# Editing a minibinder against a glyoxalase-like protein

The target was a glyoxalase-like domain-containing protein from Actinomycetes.

Target sequence: MAAVFKDICLDASDHQALADWWCAAMGYVRRHRDERPVEWPVAIEDPAGRGPLIWVNPVSEAKTVKNRMHIDVFGSTAELVAAGARLVRARDGEIDWDILEDPEGNEFCVFSPSNGT

Starting binder sequence: GLFPAERERGREDSQIQHILNFLLDRLRNGSPKSNVSLARAVLSLAKIRRQMNPENQRLLDRVMEALRKRVEASPSEEFKSLYRQAEAAMAQ

Predicted complex (target, then binder):
Amino acid sequence: MAAVFKDICLDASDHQALADWWCAAMGYVRRHRDERPVEWPVAIEDPAGRGPLIWVNPVSEAKTVKNRMHIDVFGSTAELVAAGARLVRARDGEIDWDILEDPEGNEFCVFSPSNGT
Amino acid sequence: GLFPAERERGREDSQIQHILNFLLDRLRNGSPKSNVSLARAVLSLAKIRRQMNPENQRLLDRVMEALRKRVEASPSEEFKSLYRQAEAAMAQ
């Protein structure tokens, strides 16, 4: 076995804002206890310990093509759009999820929470 | 498992290592448009060098060398000034 999963990385032009956006969206928190220089990458983590650590890295290169990797979330498309995500494609007869972009244009999919019936 | 303070030290070391590797990659491969922000990030790390484990200190030395190479190619006085500050902080 040549590798063990470590973390997910997201690149952003405004990495501080994107980190805060995903923290609000998924209930993640910044990992560090002390204020850090704004230029440093930011680690955000699931306080429940279930989801992966996500690094949000400051990059100057613009996103120009569709990502070939994305995350899936359970959640409310309406709330995510109100928070600043963009709806790319609503679920229809072909797909049972919505396709959104975060404020940096990263694609992700939104699934309805499990029906607790 | 580790005591809470030792686990926290290990997490801090891992976070600093991520930041150092990120900066090294950007300094070697990234746009010169980021030079000033990268230099500020490196300066902040240089100020805490003595608190780093030996592996991270060596990684920071490589980051400093990559920064120096960019400084040699740049006419920016702001960038050069930040590099000189980082170099001075490395000596403390």
């Amino acid at each position: 076995m040549a590798a063990v999963f470590k973390d997910i990385c997201l690149d952003a032009s405004d990495h501080q804002a994107l980190a805060d956006w995903w923290c609000a969206a998924m209930g993640y928190v910044r990992r560090h206890r002390d204020e850090r220089p704004v230029e440093w990458p930011v680690a955000i983590e699931d306080p429940a310990g279930r989801g992966p650590l996500i690094w949000v890295n400051p990059v100057s290169e613009a996103k120009t093509v569709k990502n070939r990797m994305h995350i899936d979330v359970f959640g409310s498309t309406a709330e995510l759009v109100a928070a600043g995500a963009r709806l790319v494609r609503a679920r229809d007869g072909e797909i049972d999820w919505d396709i959104l972009e975060d404020p940096e244009g990263n694609e992700f999919c939104v699934f309805s929470p499990s029906n607790g019936t | 498992g580790l005591f809470p303070a030792e686990r926290e030290r290990g997490r801090e070391d891992s976070q600093i290592q991520h930041i150092l590797n990120f900066l090294l990659d950007r300094l070697r491969n990234g746009s010169p448009k980021s030079n000033v922000s990268l230099a500020r990030a490196v300066l902040s790390l240089a100020k805490i060098r003595r608190q780093m484990n030996p592996e991270n200190q060596r990684l920071l030395d490589r980051v400093m060398e990559a920064l120096r190479k960019r400084v040699e190619a740049s006419p920016s006085e702001e960038f050069k000034s930040l590099y000189r500050q980082a170099e001075a902080a490395m000596a403390q």

All structures and outcomes here were computed rather than measured, with binding judged from the interfaces of predicted complexes.

## Step 1: E8Q and R11T

E8Q with R11T rendered the binder neither more nor less potent in predicted binding, so the starting design remained the baseline. On binder helix 1, E8 had only grazed target R33, and Q8 found no lasting partner. Binder R11 had rested against target R31, placing two positive charges together. Threonine kept the contact without the charge, and the lack of any gain suggested that the repulsion cost little.

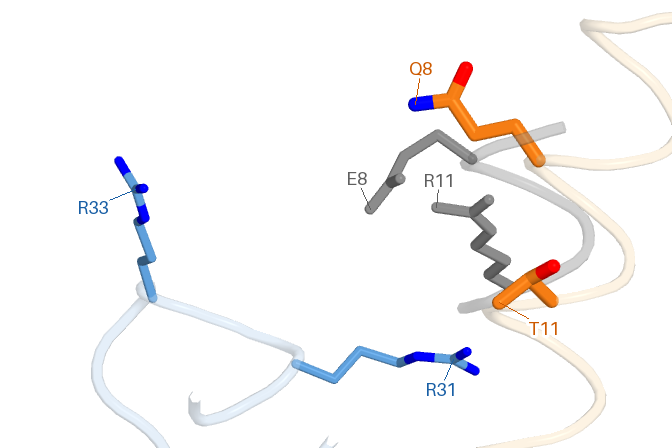
R11T and E8Q near target R31 and R33, with old side chains in gray, new ones in orange and target residues in blue. Dashes in these pictures mark polar contacts in a single prediction; the discussion ignores those that don't recur across predictions.

## Step 2: L45K and I48K

L45K with I48K was predicted to be strongly unfavorable for binding, and both were dropped. On binder helix 2, L45 had lain against target W40, while I48 just reached it. With two lysines there, the binder could not be placed reliably on the target. Charged groups probably suited the surroundings of this large aromatic ring poorly, though neither edit was tested alone.

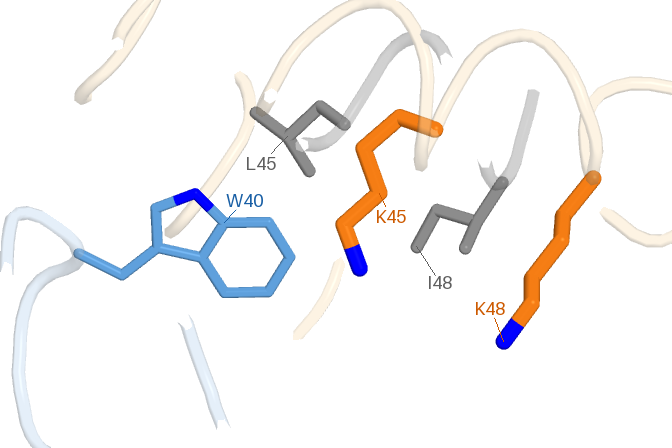
L45K and I48K beside target W40.

## Step 3: R11A and F22D

Relative to the baseline, R11A with F22D made the design a far poorer predicted binder, and it was set aside. Binder R11 had touched target R31, and F22, further along helix 1, had spread its ring across target P41, N57, P58 and V59. The variant had no dependable binding position. Since position 11 had tolerated threonine, the likelier cause was the small, charged aspartate facing a largely nonpolar patch.

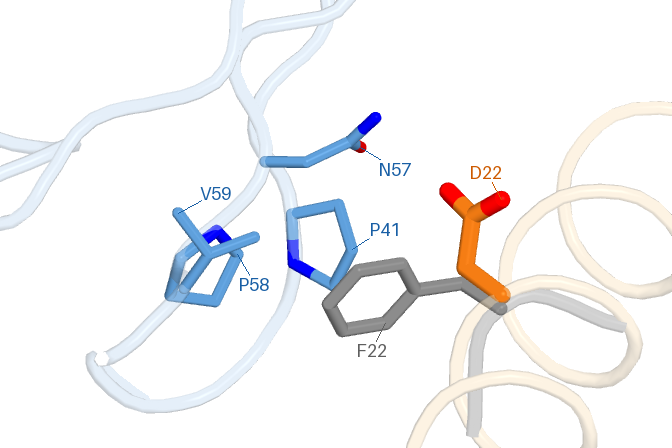
F22D with target P41, N57, P58 and V59, the variant laid onto the baseline's pose.

## Step 4: G10R

G10R left the binder's predicted potency about the same and was not kept. Neither glycine nor arginine at this helix 1 position held a contact with the target, which probably explained why so large a change was tolerated. Elsewhere, binder A41 came to rest against target E39, without evident benefit.

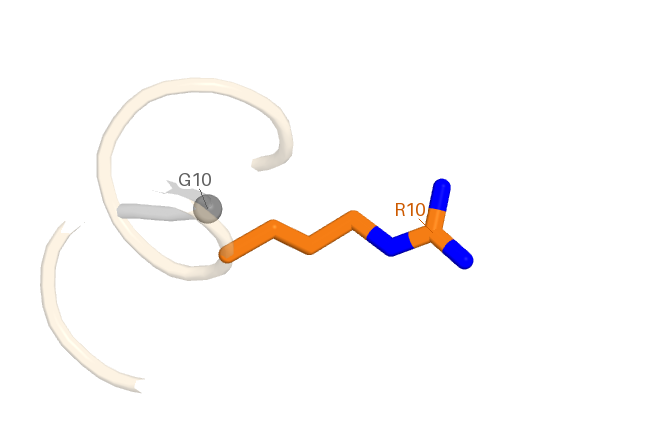
G10R, with no target residue near enough to be drawn.

## Step 5: R26L

The computed effect of R26L on binding was strongly unfavorable, so arginine stayed. R26, on binder helix 1, had formed a salt bridge with target E61. Leucine offered neither the charge nor the reach for that pairing, and the modelled complex became uncertain. As a single edit, it pointed to the salt bridge as an important anchor.

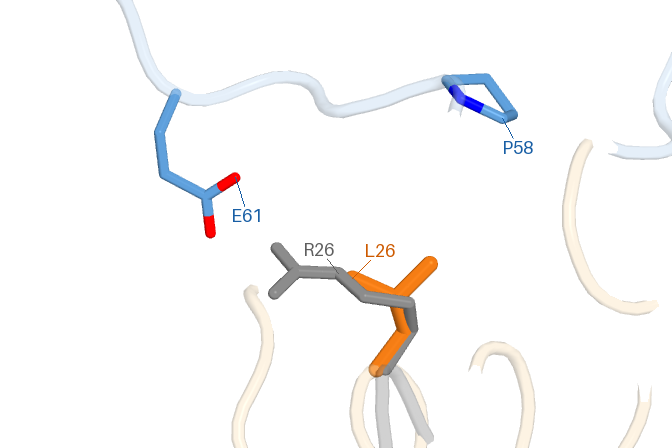
R26L with target P58 and E61, the variant laid onto the baseline's pose.

## Step 6: H18Q and A41V

Compared with the baseline, H18Q with A41V gave a much poorer predicted binder, and neither edit was retained. H18, on binder helix 1, had leaned on target W55 and hydrogen-bonded to target N57. A41, on binder helix 2, had made a backbone hydrogen bond with target W40. No trustworthy arrangement emerged for the variant. Losing the histidine ring, crowding a close approach with branched valine, or both could have been responsible.

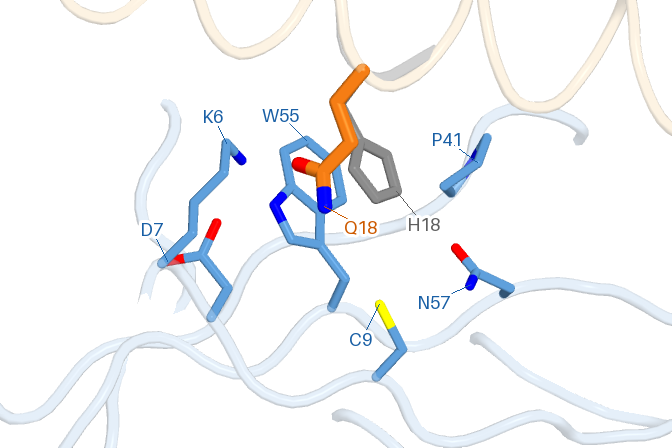
H18Q among target residues including P41, W55 and N57, the variant laid onto the baseline's pose.

## Step 7: E8N and F22V

E8N with F22V rendered the binder less potent in the prediction, and the baseline stood. Binder N8 gave up a faint contact with target R33. V22 still met target P41 and N57 but no longer reached P58 or V59, suggesting that a nonpolar side chain here also needed size.

Other contacts moved too. Binder R26 switched its salt bridge from target E61 to D11, and binder R11 gained one with target E45. Binder Q15 lost its hydrogen bond to target R36 and settled against target H32.

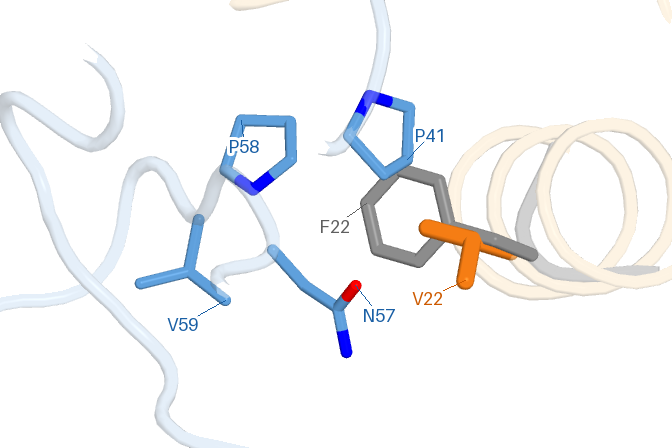
F22V facing target P41, N57, P58 and V59.

## Step 8: R40H

R40H was highly unfavorable for modelled binding and was discarded. R40, on binder helix 2, had lain along target E39, whereas the histidine variant had no well-defined placement. A long, positive side chain plausibly suited this acidic neighbor better than a short, mostly neutral ring. No salt bridge had been seen, however, and the one contact did not fully explain so large a loss.

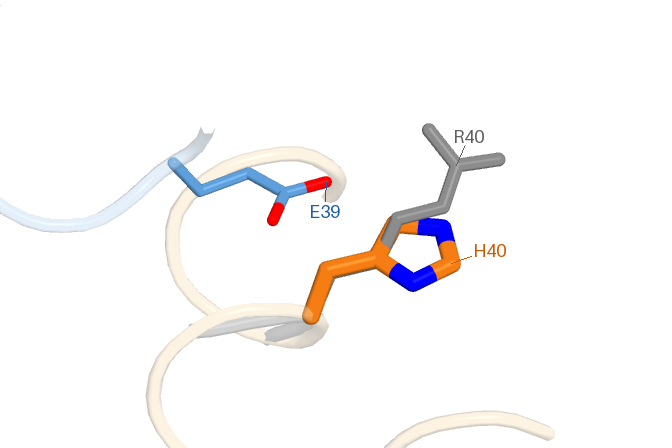
R40H with target E39, the variant laid onto the baseline's pose.

## Step 9: Q15D

Relative to the baseline, Q15D made the design a far better predicted binder, and this variant became the new baseline. Q15, on binder helix 1, had touched target R31 and W55 and hydrogen-bonded to target R36. Aspartate instead formed a salt bridge with target R31 and a hydrogen bond with target H32, while fitting against H32 and W55.

The gain probably came from putting a compact negative group where the target offered a positive charge and a hydrogen-bond partner side by side. Elsewhere, binder A41 gained contact with target E39, and binder I16 lost contact with target W40.

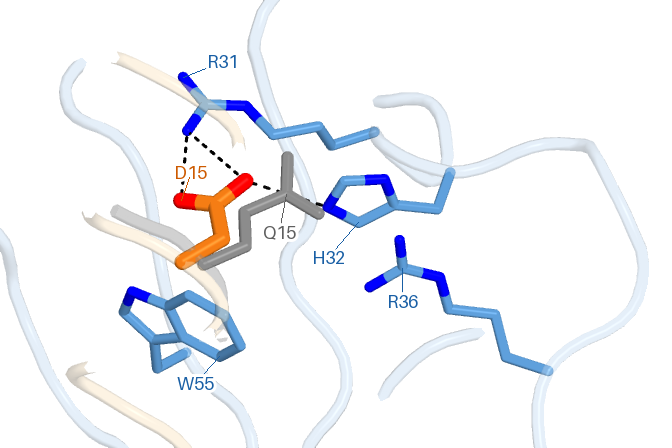
Q15D among target R31, H32, R36 and W55.

## Step 10: R40N and A41F

R40N with A41F rendered the binder far less potent in predicted binding than the new baseline, and both were rejected. On binder helix 2, N40 kept only a trace of arginine's contact with target E39. F41 pressed against target E39, W40 and P41 but lacked alanine's backbone hydrogen bond to W40.

Binder I16 and I48 gained contact with target W40, and binder S44 hydrogen-bonded to it, while binder S34 lost its hydrogen bond to target S60. The added contacts apparently could not make up for those lost, although the two edits could not be judged separately.

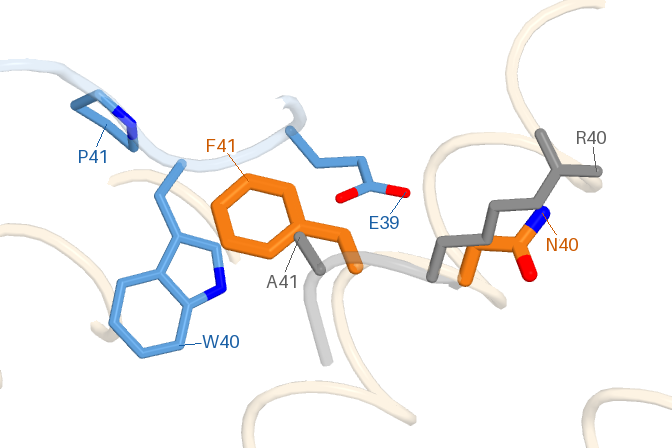
A41F and R40N beside target E39, W40 and P41.

## Step 11: R26H and A41W

For predicted binding, R26H with A41W was very unfavorable, and the baseline was unchanged. Binder R26 had paired with target E61, and binder A41 had sat against target E39 while making its backbone bond to W40. The variant could not be positioned with any certainty. Either edit might have sufficed: histidine was a poor substitute for a long cation, and tryptophan probably needed more room than position 41 offered.

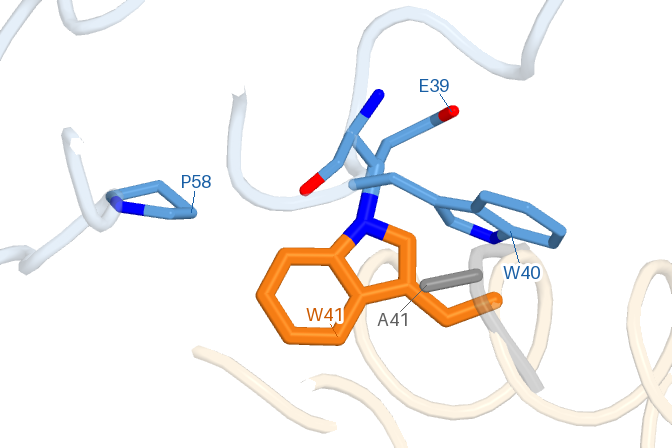
A41W with target E39, W40 and P58.

## Step 12: S31N

Against the baseline, S31N gave a roughly equivalent predicted binder and was not carried forward. This binder loop residue only brushed target S60 and E61, as either serine or asparagine. Exchanging small polar side chains at the rim of the interface seemed to matter little.

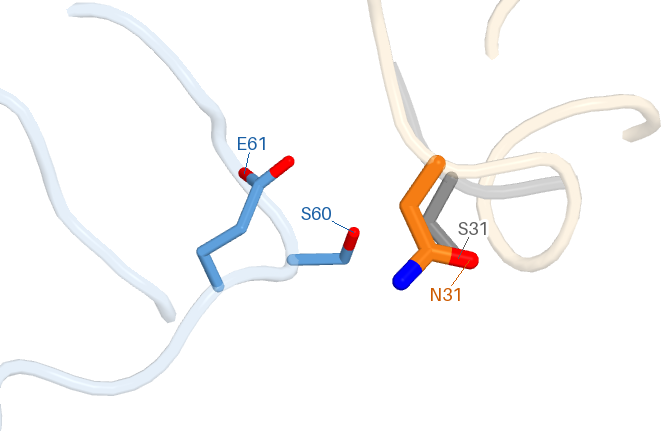
S31N near target S60 and E61.

## Step 13: F22H

F22H rendered the binder less potent in modelled binding, so phenylalanine stayed. In the baseline, binder F22 had covered target P41, N57 and P58. Histidine met target P41 and W55 and hydrogen-bonded to N57, and the binder shifted on the target.

Binder D15 lost its salt bridge to target R31 and its hydrogen bond to H32, pairing with target R36 instead. Binder H18 bonded to target H32, binder I16 regained target W40, and the charge of binder R11 moved away from target R31. The smaller, more polar ring seemed to gain its hydrogen bond at the expense of the arrangement that suited D15.

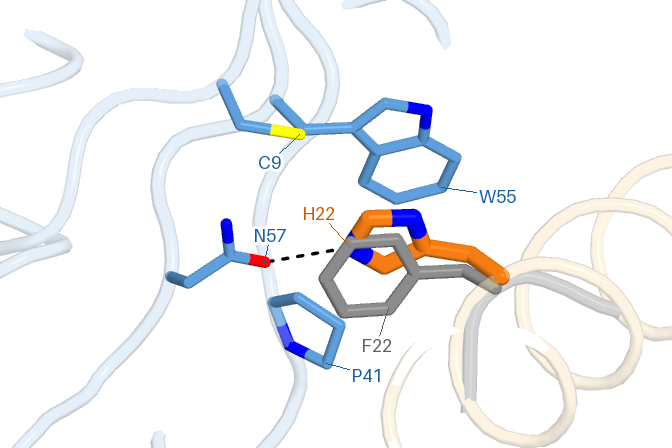
F22H with target C9, P41, W55 and N57, the old binder laid onto the new pose.

## Step 14: E12W and R26K

E12W with R26K was computed to be unfavorable for binding, and the pair was dropped. Both helix 1 positions lost salt bridges: W12 only skimmed target R36, the former partner of E12, and K26 scarcely reached target V59 and E61. Binder D15 also lost its hydrogen bond to target H32, while binder R11 gained a salt bridge with target E45. Lysine's shorter reach may have mattered despite its positive charge, but its effect could not be separated from that of E12W.

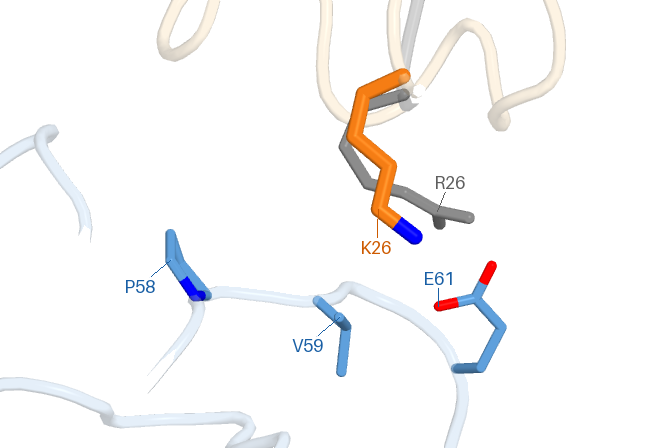
R26K near target P58, V59 and E61.

## Step 15: K33D and K69E

Relative to the baseline, K33D with K69E produced an about equally good predicted binder, and neither edit was adopted. Neither lysine had held a target contact. D33, on binder helix 2, came just within reach of target S60, while E69, on helix 3, still had no partner. Binder I16 regained contact with target W40. Both charge reversals were probably too peripheral to count.

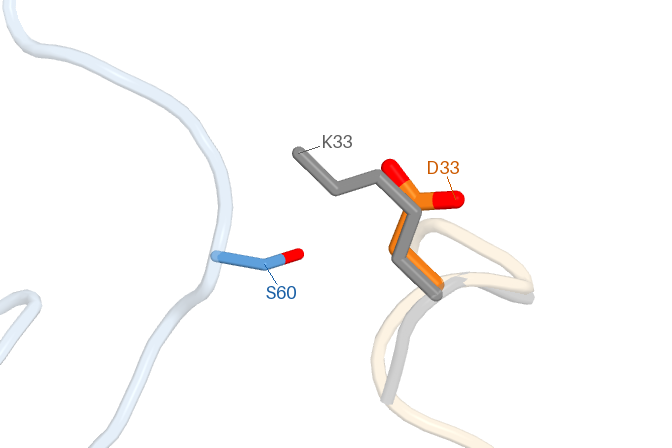
K33D near target S60.

## Step 16: S34D and L45A

S34D with L45A rendered the binder more potent in predicted binding, and both helix 2 edits joined the baseline. D34 kept serine's hydrogen bond to target S60, despite bringing a negative charge near target E61. A45 retained only a slight touch on target W40, where leucine had made full contact. Meanwhile, binder I16 settled against W40, and binder R26 added contact with target V59.

Aspartate may have been a better hydrogen-bond acceptor, or alanine may have let the helices settle around W40. The contacts did not clearly explain the gain, and neither edit could be credited alone.

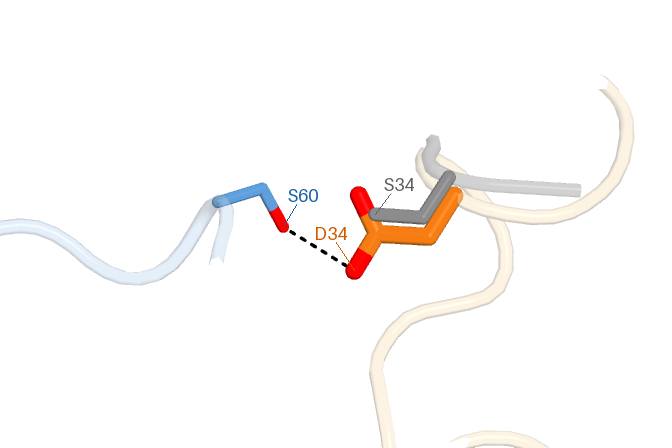
S34D beside target S60.

## The final design

The best design carried Q15D, S34D and L45A. It was predicted to bind far better than the start, with a confidently modelled interface.

Final binder sequence: GLFPAERERGREDSDIQHILNFLLDRLRNGSPKDNVSLARAVLSAAKIRRQMNPENQRLLDRVMEALRKRVEASPSEEFKSLYRQAEAAMAQ

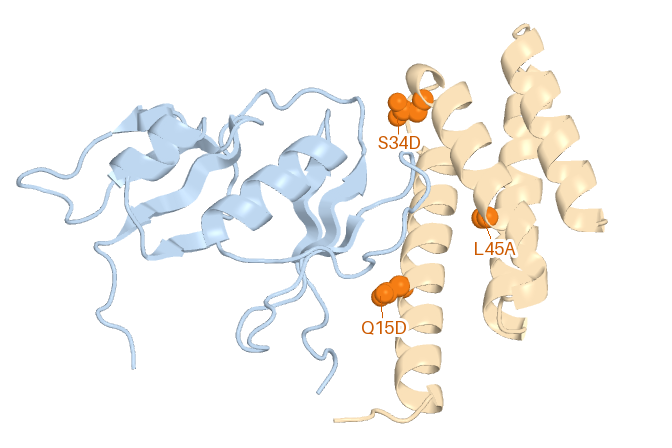
The whole final complex, with the target in pale blue, the binder in pale orange and the side chains that differ from the start as orange spheres.

## What this target wants from a binder

The predictions favored complementary charges along binder helix 1. The clearest case was aspartate at position 15, facing target R31 and H32. Binder E12 paired with target R36, and binder R26 with target E61. Every variant that replaced R26 fared worse, including one with lysine.

Between those charges, they favored nonpolar and ring-shaped side chains. Binder I16 and I19 lay against target W40, with I19 also reaching P41 and W55, and binder H18 joined target W55 and N57. At binder position 22, phenylalanine over target P41, N57 and P58 outperformed every smaller or more polar alternative tried, though only histidine was tested alone.

On binder helix 2, the preferred arrangement had arginine at 40 along target E39, small A41 and S44 close to target W40, and D34 bonded to target S60 in combination with A45. The predictions argued against shortening R40 and, on the evidence of paired edits only, against bulk at binder position 41 or lysines at 45 and 48 beside target W40.